Scientist: The target is the phage tail assembly chaperone-like domain-containing protein from Micromonas pusilla virus PL1. Here are both sequences, each numbered straight along the chain shown.

Target: MNRSQLVEKLIKESDPMPAYYSFLETWESIKFPPGHEKPPKAEFEAKLQALVDAQPLSKLREERNVLLDKTDKYTTPDYPHADEAAKQAWLDYRQVLRNLPSTATPTLDKDGNLGGFEWPAVPA

Starting nanobody: QVQLVESGGGLVQAGGSLRLSCAASRRLSDFYAVAWFRQAPGKEREFVAKILSRLGVTTYGDSVKGRFTISRDKGKNTVYLQMDSLKPEDTAVYYCAASDSRSGGSGREDYAYWGQGTQVTVSS

The predicted pose of the binder on its target:
Amino acid sequence: MNRSQLVEKLIKESDPMPAYYSFLETWESIKFPPGHEKPPKAEFEAKLQALVDAQPLSKLREERNVLLDKTDKYTTPDYPHADEAAKQAWLDYRQVLRNLPSTATPTLDKDGNLGGFEWPAVPA
Amino acid sequence: QVQLVESGGGLVQAGGSLRLSCAASRRLSDFYAVAWFRQAPGKEREFVAKILSRLGVTTYGDSVKGRFTISRDKGKNTVYLQMDSLKPEDTAVYYCAASDSRSGGSGREDYAYWGQGTQVTVSS
């Protein structure tokens, strides 16, 4: 999610929820109906920063899950691996994928592109 | 001595389609990923789409999701970009790029090999 999307996510979590609103990327840009108070600025900004800080890891998990889904077939009993070493290489690859959220420190660049780590080598 | 040669660019009306090709001088499996980037006049080179050479997993830039499709033909060492529902803002030089690196990124610095580019112009 980009910053604007995260701002709207936090607006939608309001209680009571505003009947209508407009927003950009800042607490100051948020407009609620007359008489509807905005959440306290400091609390809102702290929540927003926590969501922003979580985005690189969230993106990593999303892309990692696609790779796990794509390689599920290599774990089935009837997949025709060339030998046990070939099977084990796929299991090891998938284990490294599962561990990445614990071992990597991913980044997002200004365009939202993931970086800051390496994917495991795809088995032969 | 890696060569990437783009083709298929041209002039098209808004709402139209084009298919770009990127022919590689080496087997696609020798790369980790192949990608399309684009650069409009006065703008920085922008990530469009990538495909992982071995697994065929695809990633798209937000501005082209749902309109563009990247694919490959390993037998022809060729990567394609099908561009549908074209808009004037898609006007750019489109570059094919390839990487040996398992970098988690989709930024231009993650790609070592580049083609010369092909012009796409979308008229209103």
């Amino acid at each position: 999610m980009n910053r604007s999307q995260l701002v709207e996510k936090l607006i939608k979590e309001s209680d009571p929820m505003p009947a209508y609103y407009s927003f950009l990327e800042t607490w100051e840009s948020i407009k609620f109906p007359p008489g509807h108070e905005k959440p306290p600025k400091a609390e809102f900004e702290a929540k927003l920063q926590a969501l922003v800080d979580a985005q690189p890891l969230s993106k990593l998990r999303e892309e990692r899950n696609v790779l796990l889904d794509k390689t599920d077939k290599y774990t089935t009993p009837d997949y025709p691996h060339a030998d046990e070493a070939a099977k084990q290489a796929w299991l090891d690859y998938r284990q490294v994928l599962r561990n990445l959220p614990s071992t990597a420190t991913p980044t997002l660049d200004k365009d939202g592109n993931l970086g800051g780590f390496e994917w495991p080598a795809v088995p032969a | 001595q890696v060569q990437l040669v783009e083709s298929g660019g041209g002039l098209v009306q808004a709402g139209g389609s084009l298919r770009l090709s990127c022919a590689a001088s080496r087997r696609l499996s020798d790369f980790y990923a192949v990608a399309w980037f684009r650069q409009a006049p006065g703008k920085e080179r922008e990530f469009v789409a990538k495909i992982l050479s071995r697994l065929g997993v695809t990633t798209y830039g937000d501005s082209v999701k749902g309109r563009f499709t990247i694919s490959r033909d390993k037998g022809k060492n060729t990567v394609y970009l099908q561009m549908d529902s074209l808009k004037p803002e898609d006007t750019a030089v489109y570059y094919c790029a390839a990487s040996d690196s398992r970098s988690g990124g989709s930024g231009r610095e993650d790609y070592a090999y580049w083609g010369q580019g092909t012009q796409v112009t979308v008229s209103s």

Colleague: Every structure and every binding result we discuss is a model's prediction; none has been measured.

Scientist: The first step joins three mutations, R54F/L55Y/R102E. What do the old residues touch?

Colleague: R54 and L55 sit in CDR2. R54 rests on target V122 and its side chain hydrogen-bonds to the backbone of P123, while L55 packs against T71, W90 and V122. R102, in CDR3, forms a salt bridge with target E118, hydrogen-bonds to the backbone of W119 and packs on W119 and A121. The triple mutant is computed to be strongly unfavorable, so the parent sequence stays. The model gives no reliable placement for the new side chains. R102E probably hurts, since it puts a negative charge where a positive one met E118, but the three effects can't be separated.

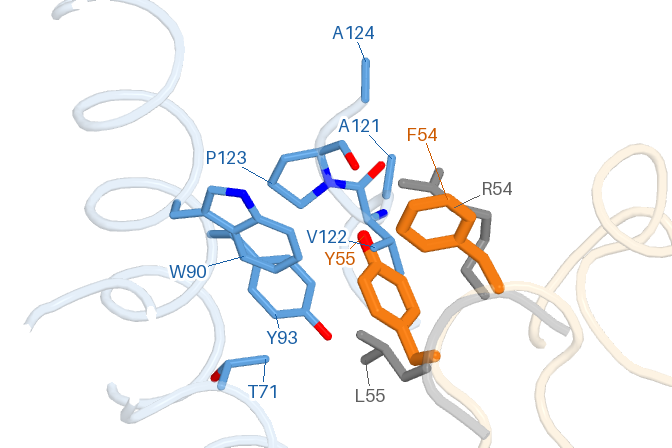
Close-up of R54F and L55Y laid onto the earlier design's pose, near target W90, V122 and P123, with the old side chains gray, the new ones orange and the target's residues blue. Each close-up shows one of several predicted models, with close polar atoms joined by dashes; the text follows the consensus of the predictions, so the two can differ.

Scientist: Next is G104F, a single mutation in CDR3. What does the glycine do?

Colleague: G104 has no side chain, and its backbone hydrogen-bonds with the backbone of target F117. The phenylalanine underperforms the parent sequence in silico by a wide margin and is dropped. Its pose can't be trusted, so there are no new contacts to read. A likely reason is size: a large ring has to fit where there was almost nothing.

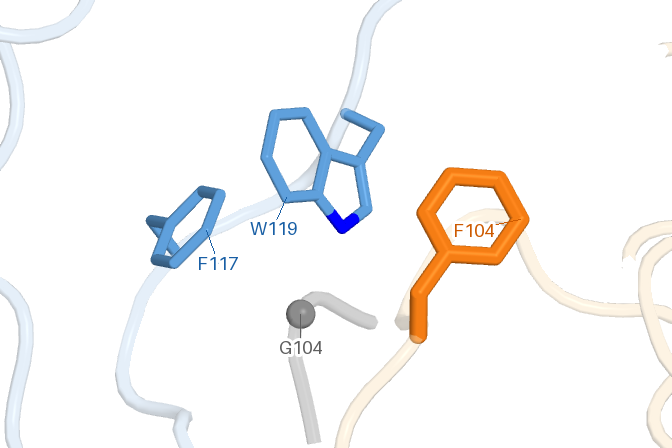
Close-up of G104F laid onto the earlier design's pose, with target F117 and W119.

Scientist: Then R54Q/V57I/R102L. What is new here is V57.

Colleague: V57 is in CDR2 and packs on target V66, L67 and the chain of K70. R54 and R102 have the contacts already described. Together the mutations are computed to be highly unfavorable, and the parent sequence is kept. Again the interface isn't predicted with confidence. Leucine can't replace the charge that R102 offers E118, which may be part of the loss, though this step doesn't isolate it.

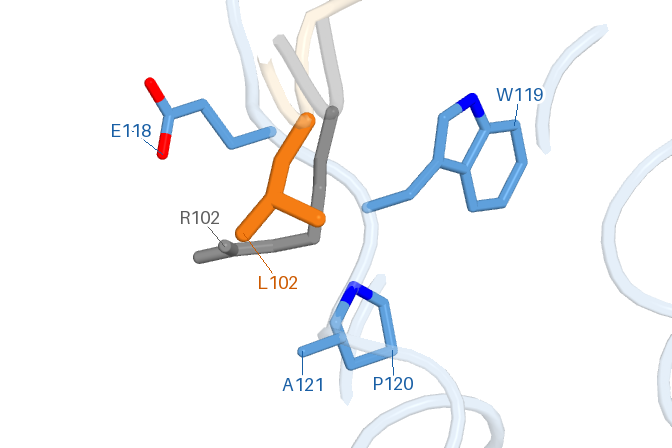
Close-up of R102L, with target E118, W119, P120 and A121.

Scientist: The following step is R54M/L55F/R102Y: two changes in CDR2 and one in CDR3.

Colleague: The same three positions as in the first step, then, with the same starting contacts. This version also falls far behind the parent sequence in silico and isn't carried forward. No dependable contacts emerge for M54, F55 or Y102. Tyrosine, like leucine, lacks the positive charge for E118, so that is one plausible contributor among three.

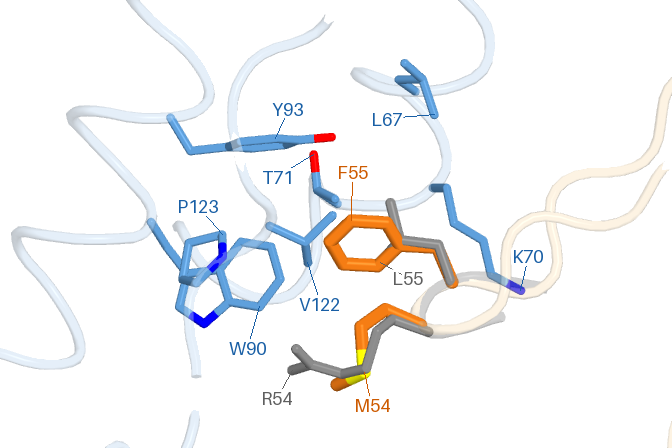
Close-up of R54M and L55F laid onto the earlier design's pose, with target T71, W90, Y93 and V122.

Scientist: Now V57T alone. The two side chains are similar in size, so this mostly tests polarity.

Colleague: It does, against the greasy patch of V66 and L67 beside K70. Threonine is computed to be strongly unfavorable, and the parent sequence stands. The model doesn't settle on a binding pose. Because this is a single mutation, the loss belongs to it, and the inference is that a polar hydroxyl suits that patch less well than valine's purely hydrophobic surface.

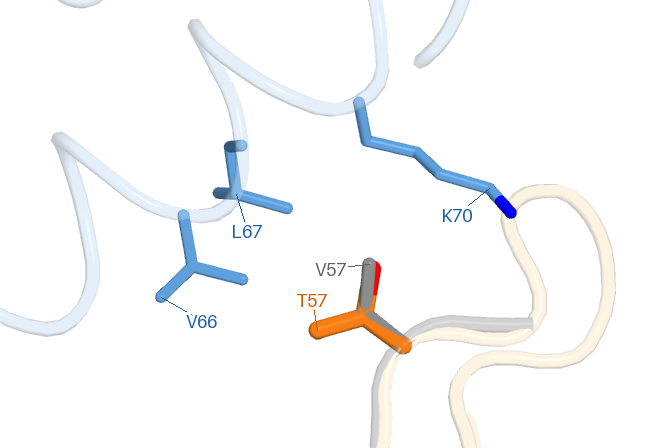
Close-up of V57T laid onto the earlier design's pose, with target V66, L67 and K70.

Scientist: S103R comes next, in CDR3, right beside R102.

Colleague: S103 makes only slight contact with target F117, E118 and W119. Arginine outperforms the parent sequence in silico, so S103R becomes part of the new parent. R103 now packs on E118, and a positive side chain beside an acidic one is a reasonable explanation. The gain comes even though the backbone hydrogen bond between G105 and target L114 is no longer seen.

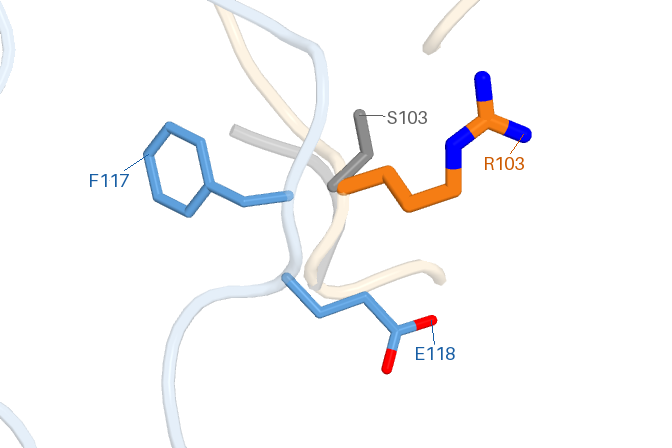
Close-up of S103R, with target F117 and E118.

Scientist: On that new parent, the step is T59Y/S99G/E109S.

Colleague: T59, in CDR2, just grazes target E63. S99, in CDR3, has no steady contact, and E109, also in CDR3, sits near target D109, a like charge. The combination is computed to be neutral, about level with the parent sequence, which is retained. Y59 does gain contacts: it packs on E63 and its side chain hydrogen-bonds to that residue's backbone. S109 removes the like charge, but R103 loses its packing on E118. Gains and losses may offset each other.

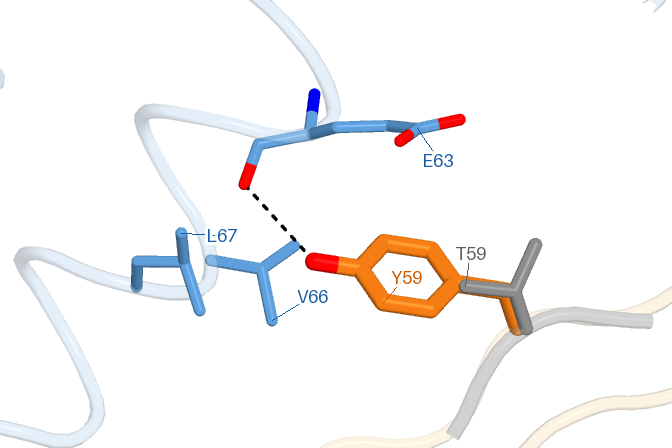
Close-up of T59Y, with target E63, V66 and L67.

Scientist: Next, R54F/R103Y/G107D.

Colleague: In the current parent, R54's side chain hydrogen-bonds to the backbones of both P123 and A124, besides resting on V122. R103 packs on E118, and G107, in CDR3, lies loosely near D109 and N113. The triple mutant underperforms severely in silico and is rejected. Its contacts aren't predicted reliably. G107D would bring a negative charge near target D109, a likely penalty, but the other two mutations may matter as much.

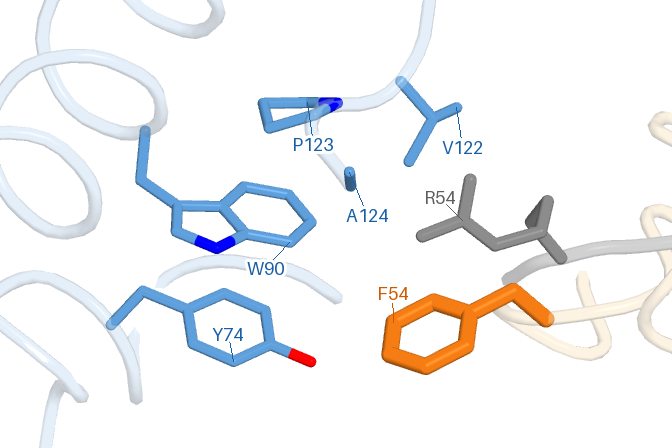
Close-up of R54F, with target W90, V122, P123 and A124.

Scientist: What about R54P by itself?

Colleague: That puts the V122 packing and the hydrogen bonds to P123 and A124 at stake. On its own, proline is computed to be unfavorable, and the parent sequence remains. P54 still packs on V122 but loses both hydrogen bonds, which probably accounts for the drop.

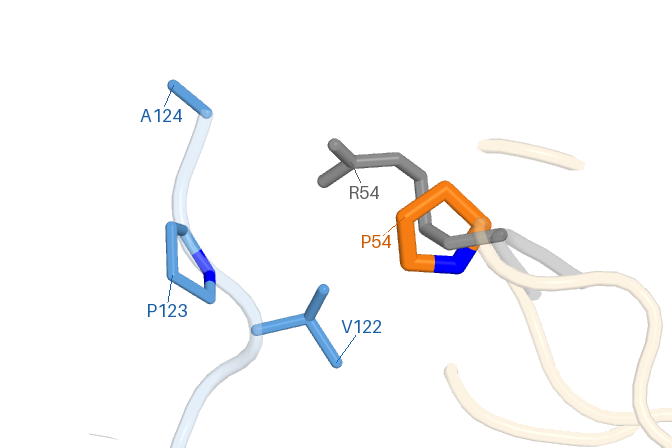
Close-up of R54P, with target V122, P123 and A124.

Scientist: Then Y32R/R103Y/G104N. Y32 hasn't been changed before.

Colleague: Y32 is in CDR1 and packs on target W119. R103 packs on E118, and G104 now only brushes W119. The set is computed to be extremely unfavorable, leaving the parent sequence unchanged. No trustworthy pose results. Swapping an aromatic ring for a charged chain against W119 may cost something, and so may removing R103's charge; the step can't apportion the blame.

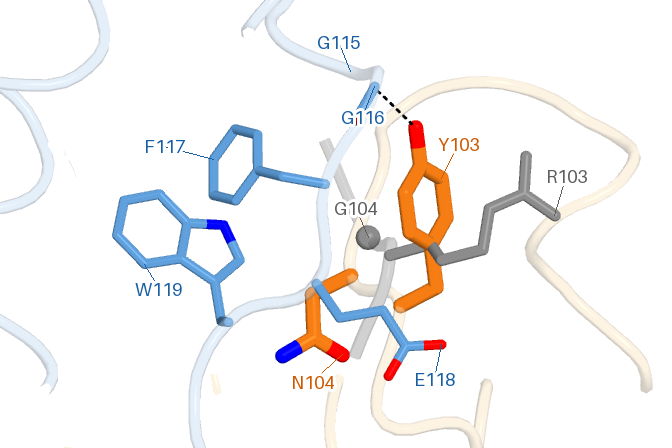
Close-up of R103Y and G104N, with target F117, E118 and W119.

Scientist: Y32R returns in the next step, with L55R and G104S.

Colleague: So the ring on W119, the leucine among T71, W90 and V122, and the small glycine near W119 all change. This one, too, lands far below the parent sequence in silico and goes no further. The model can't place the new residues with confidence. A charged arginine is a poor match for the largely hydrophobic surroundings of L55, which is a probable factor but not an isolated one.

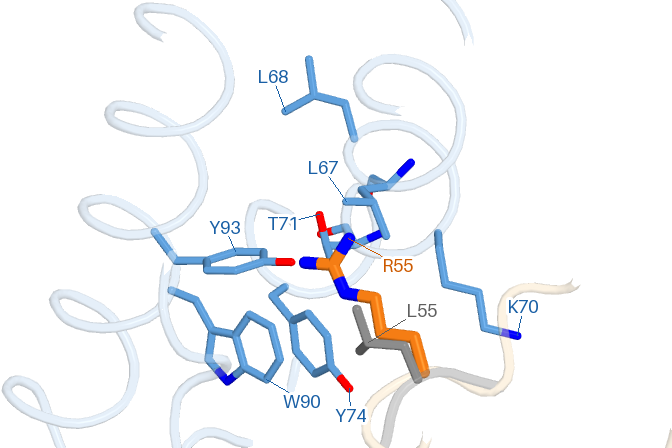
Close-up of L55R laid onto the earlier design's pose, with target L67, T71, W90 and Y93.

Scientist: Now R54P/V57I/S106G, so proline gets another look in company.

Colleague: S106, in CDR3, packs on target N113 and hydrogen-bonds to it through its backbone. The combination underperforms the parent sequence in silico, though without collapsing, and is set aside. P54 keeps V122 and I57 keeps all of V57's contacts, but G106 touches its neighbors only lightly and L55 loses W90. The lost hydrogen bonds of R54 and the weakened S106 contact are both candidates.

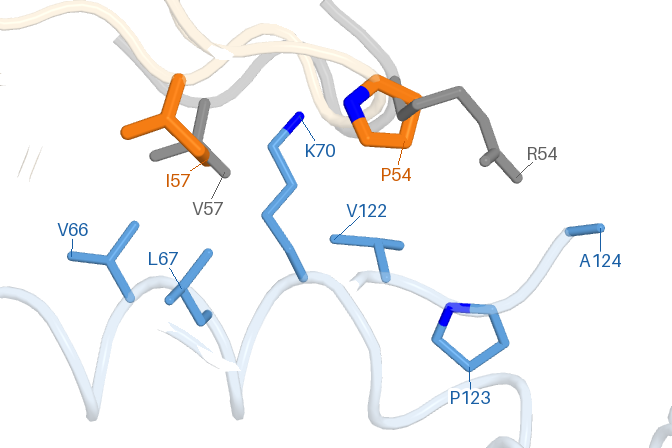
Close-up of R54P and V57I, with target V66, L67, K70 and V122.

Scientist: R102Y appears again, this time alone.

Colleague: That isolates the residue with the salt bridge to E118 and the hydrogen bonds to W119. Tyrosine is computed to be drastically unfavorable, and the parent sequence holds. No confident set of contacts replaces the old ones. Here the loss can be assigned to position 102, most likely because the charge facing E118 is gone.

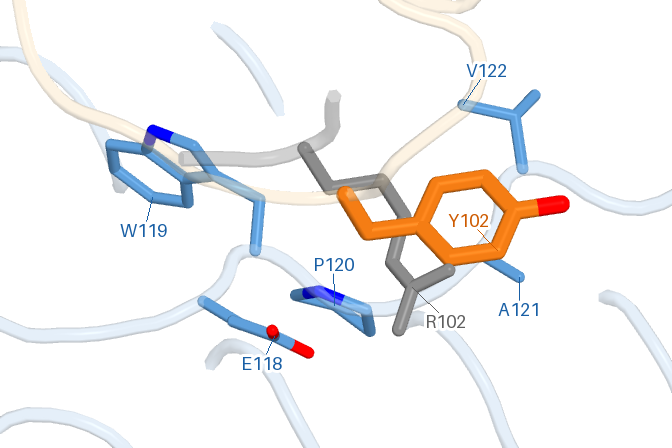
Close-up of R102Y, with target E118, W119, P120 and A121.

Scientist: And R102K, which keeps the charge?

Colleague: It tests whether charge alone is enough. Lysine underperforms in silico, plainly but less severely than tyrosine, so R102 stays. K102 makes only faint contact with E118 and W119. Positive charge seems to help, yet lysine doesn't recover arginine's salt bridge, hydrogen bonds or packing.

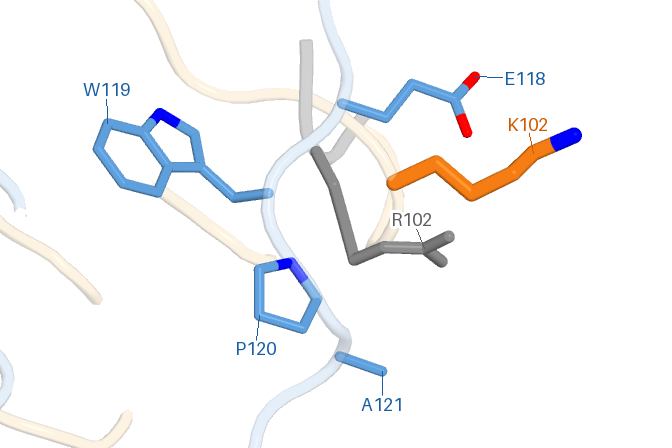
Close-up of R102K, with target E118, W119, P120 and A121.

Scientist: The next step is S53N/R54P/T59Y, all in CDR2.

Colleague: S53 has no steady target contact, R54 has its packing and hydrogen bonds, and T59 merely skims E63. Together they are computed to be favorable, and this triple mutant becomes the parent sequence. P54 keeps V122 only, and N53 still touches nothing steadily. Y59 packs on E63 and V66 and hydrogen-bonds to E63's backbone. Elsewhere, L52 now packs on W119 and L55 reaches Y93. Y59's larger aromatic surface may help, but no variant isolates it, and proline alone was unfavorable earlier.

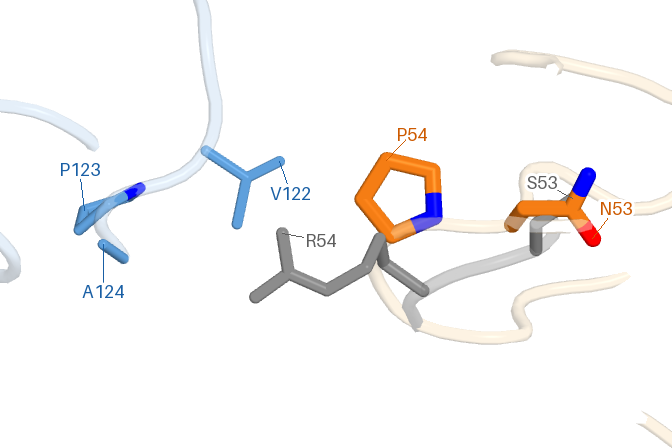
Close-up of S53N and R54P, with target V122, P123 and A124.

Scientist: Then L52H, at the residue that has just gained W119.

Colleague: Histidine is computed to be deeply unfavorable, so the parent sequence is kept. H52 loses the packing on W119 and lies only lightly against L67 and V122, while L55 loses Y93. A more polar side chain probably suits this hydrophobic spot less well than leucine.

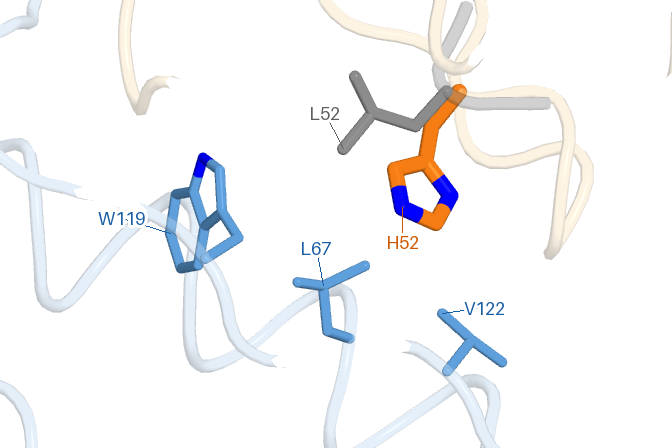
Close-up of L52H, with target L67, W119 and V122.

Scientist: Which design ends up best overall?

Colleague: The one carrying S53N/R54P/T59Y/S103R. It outperforms the starting sequence in silico by a wide margin, though its predicted interface is only moderately confident.

Final nanobody: QVQLVESGGGLVQAGGSLRLSCAASRRLSDFYAVAWFRQAPGKEREFVAKILNPLGVTYYGDSVKGRFTISRDKGKNTVYLQMDSLKPEDTAVYYCAASDSRRGGSGREDYAYWGQGTQVTVSS

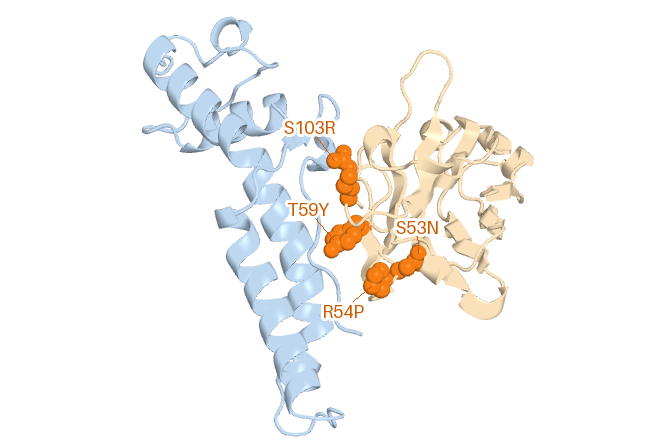
The whole final complex, with the target pale blue, the binder pale orange and the side chains that differ from the start shown as orange spheres.

Scientist: So what does this target want from a binder?

Colleague: The predictions favor arginine at 102 above all: glutamate, leucine, tyrosine and lysine all came with losses, and the last two failed alone. Arginine at 103 also suits acidic E118, while both sets containing tyrosine there did badly.

In CDR2, they favor hydrophobic side chains at 52, 55 and 57, facing W119, the T71/W90/V122 area and the V66/L67 patch. Avoid histidine at 52 and threonine at 57. Isoleucine at 57 kept the contacts but was never tried alone. At 55, tyrosine, phenylalanine and arginine all appeared in failed sets, so leucine is the safer choice.

Keep 104 small: phenylalanine failed alone, and even asparagine and serine sat in losing combinations. Tyrosine at 32 is worth keeping against W119, though arginine there was tested only in company. Tyrosine at 59 gains contacts with E63, but its sets ranged from neutral to favorable. Proline at 54 depends on context: unfavorable alone, yet part of the best design.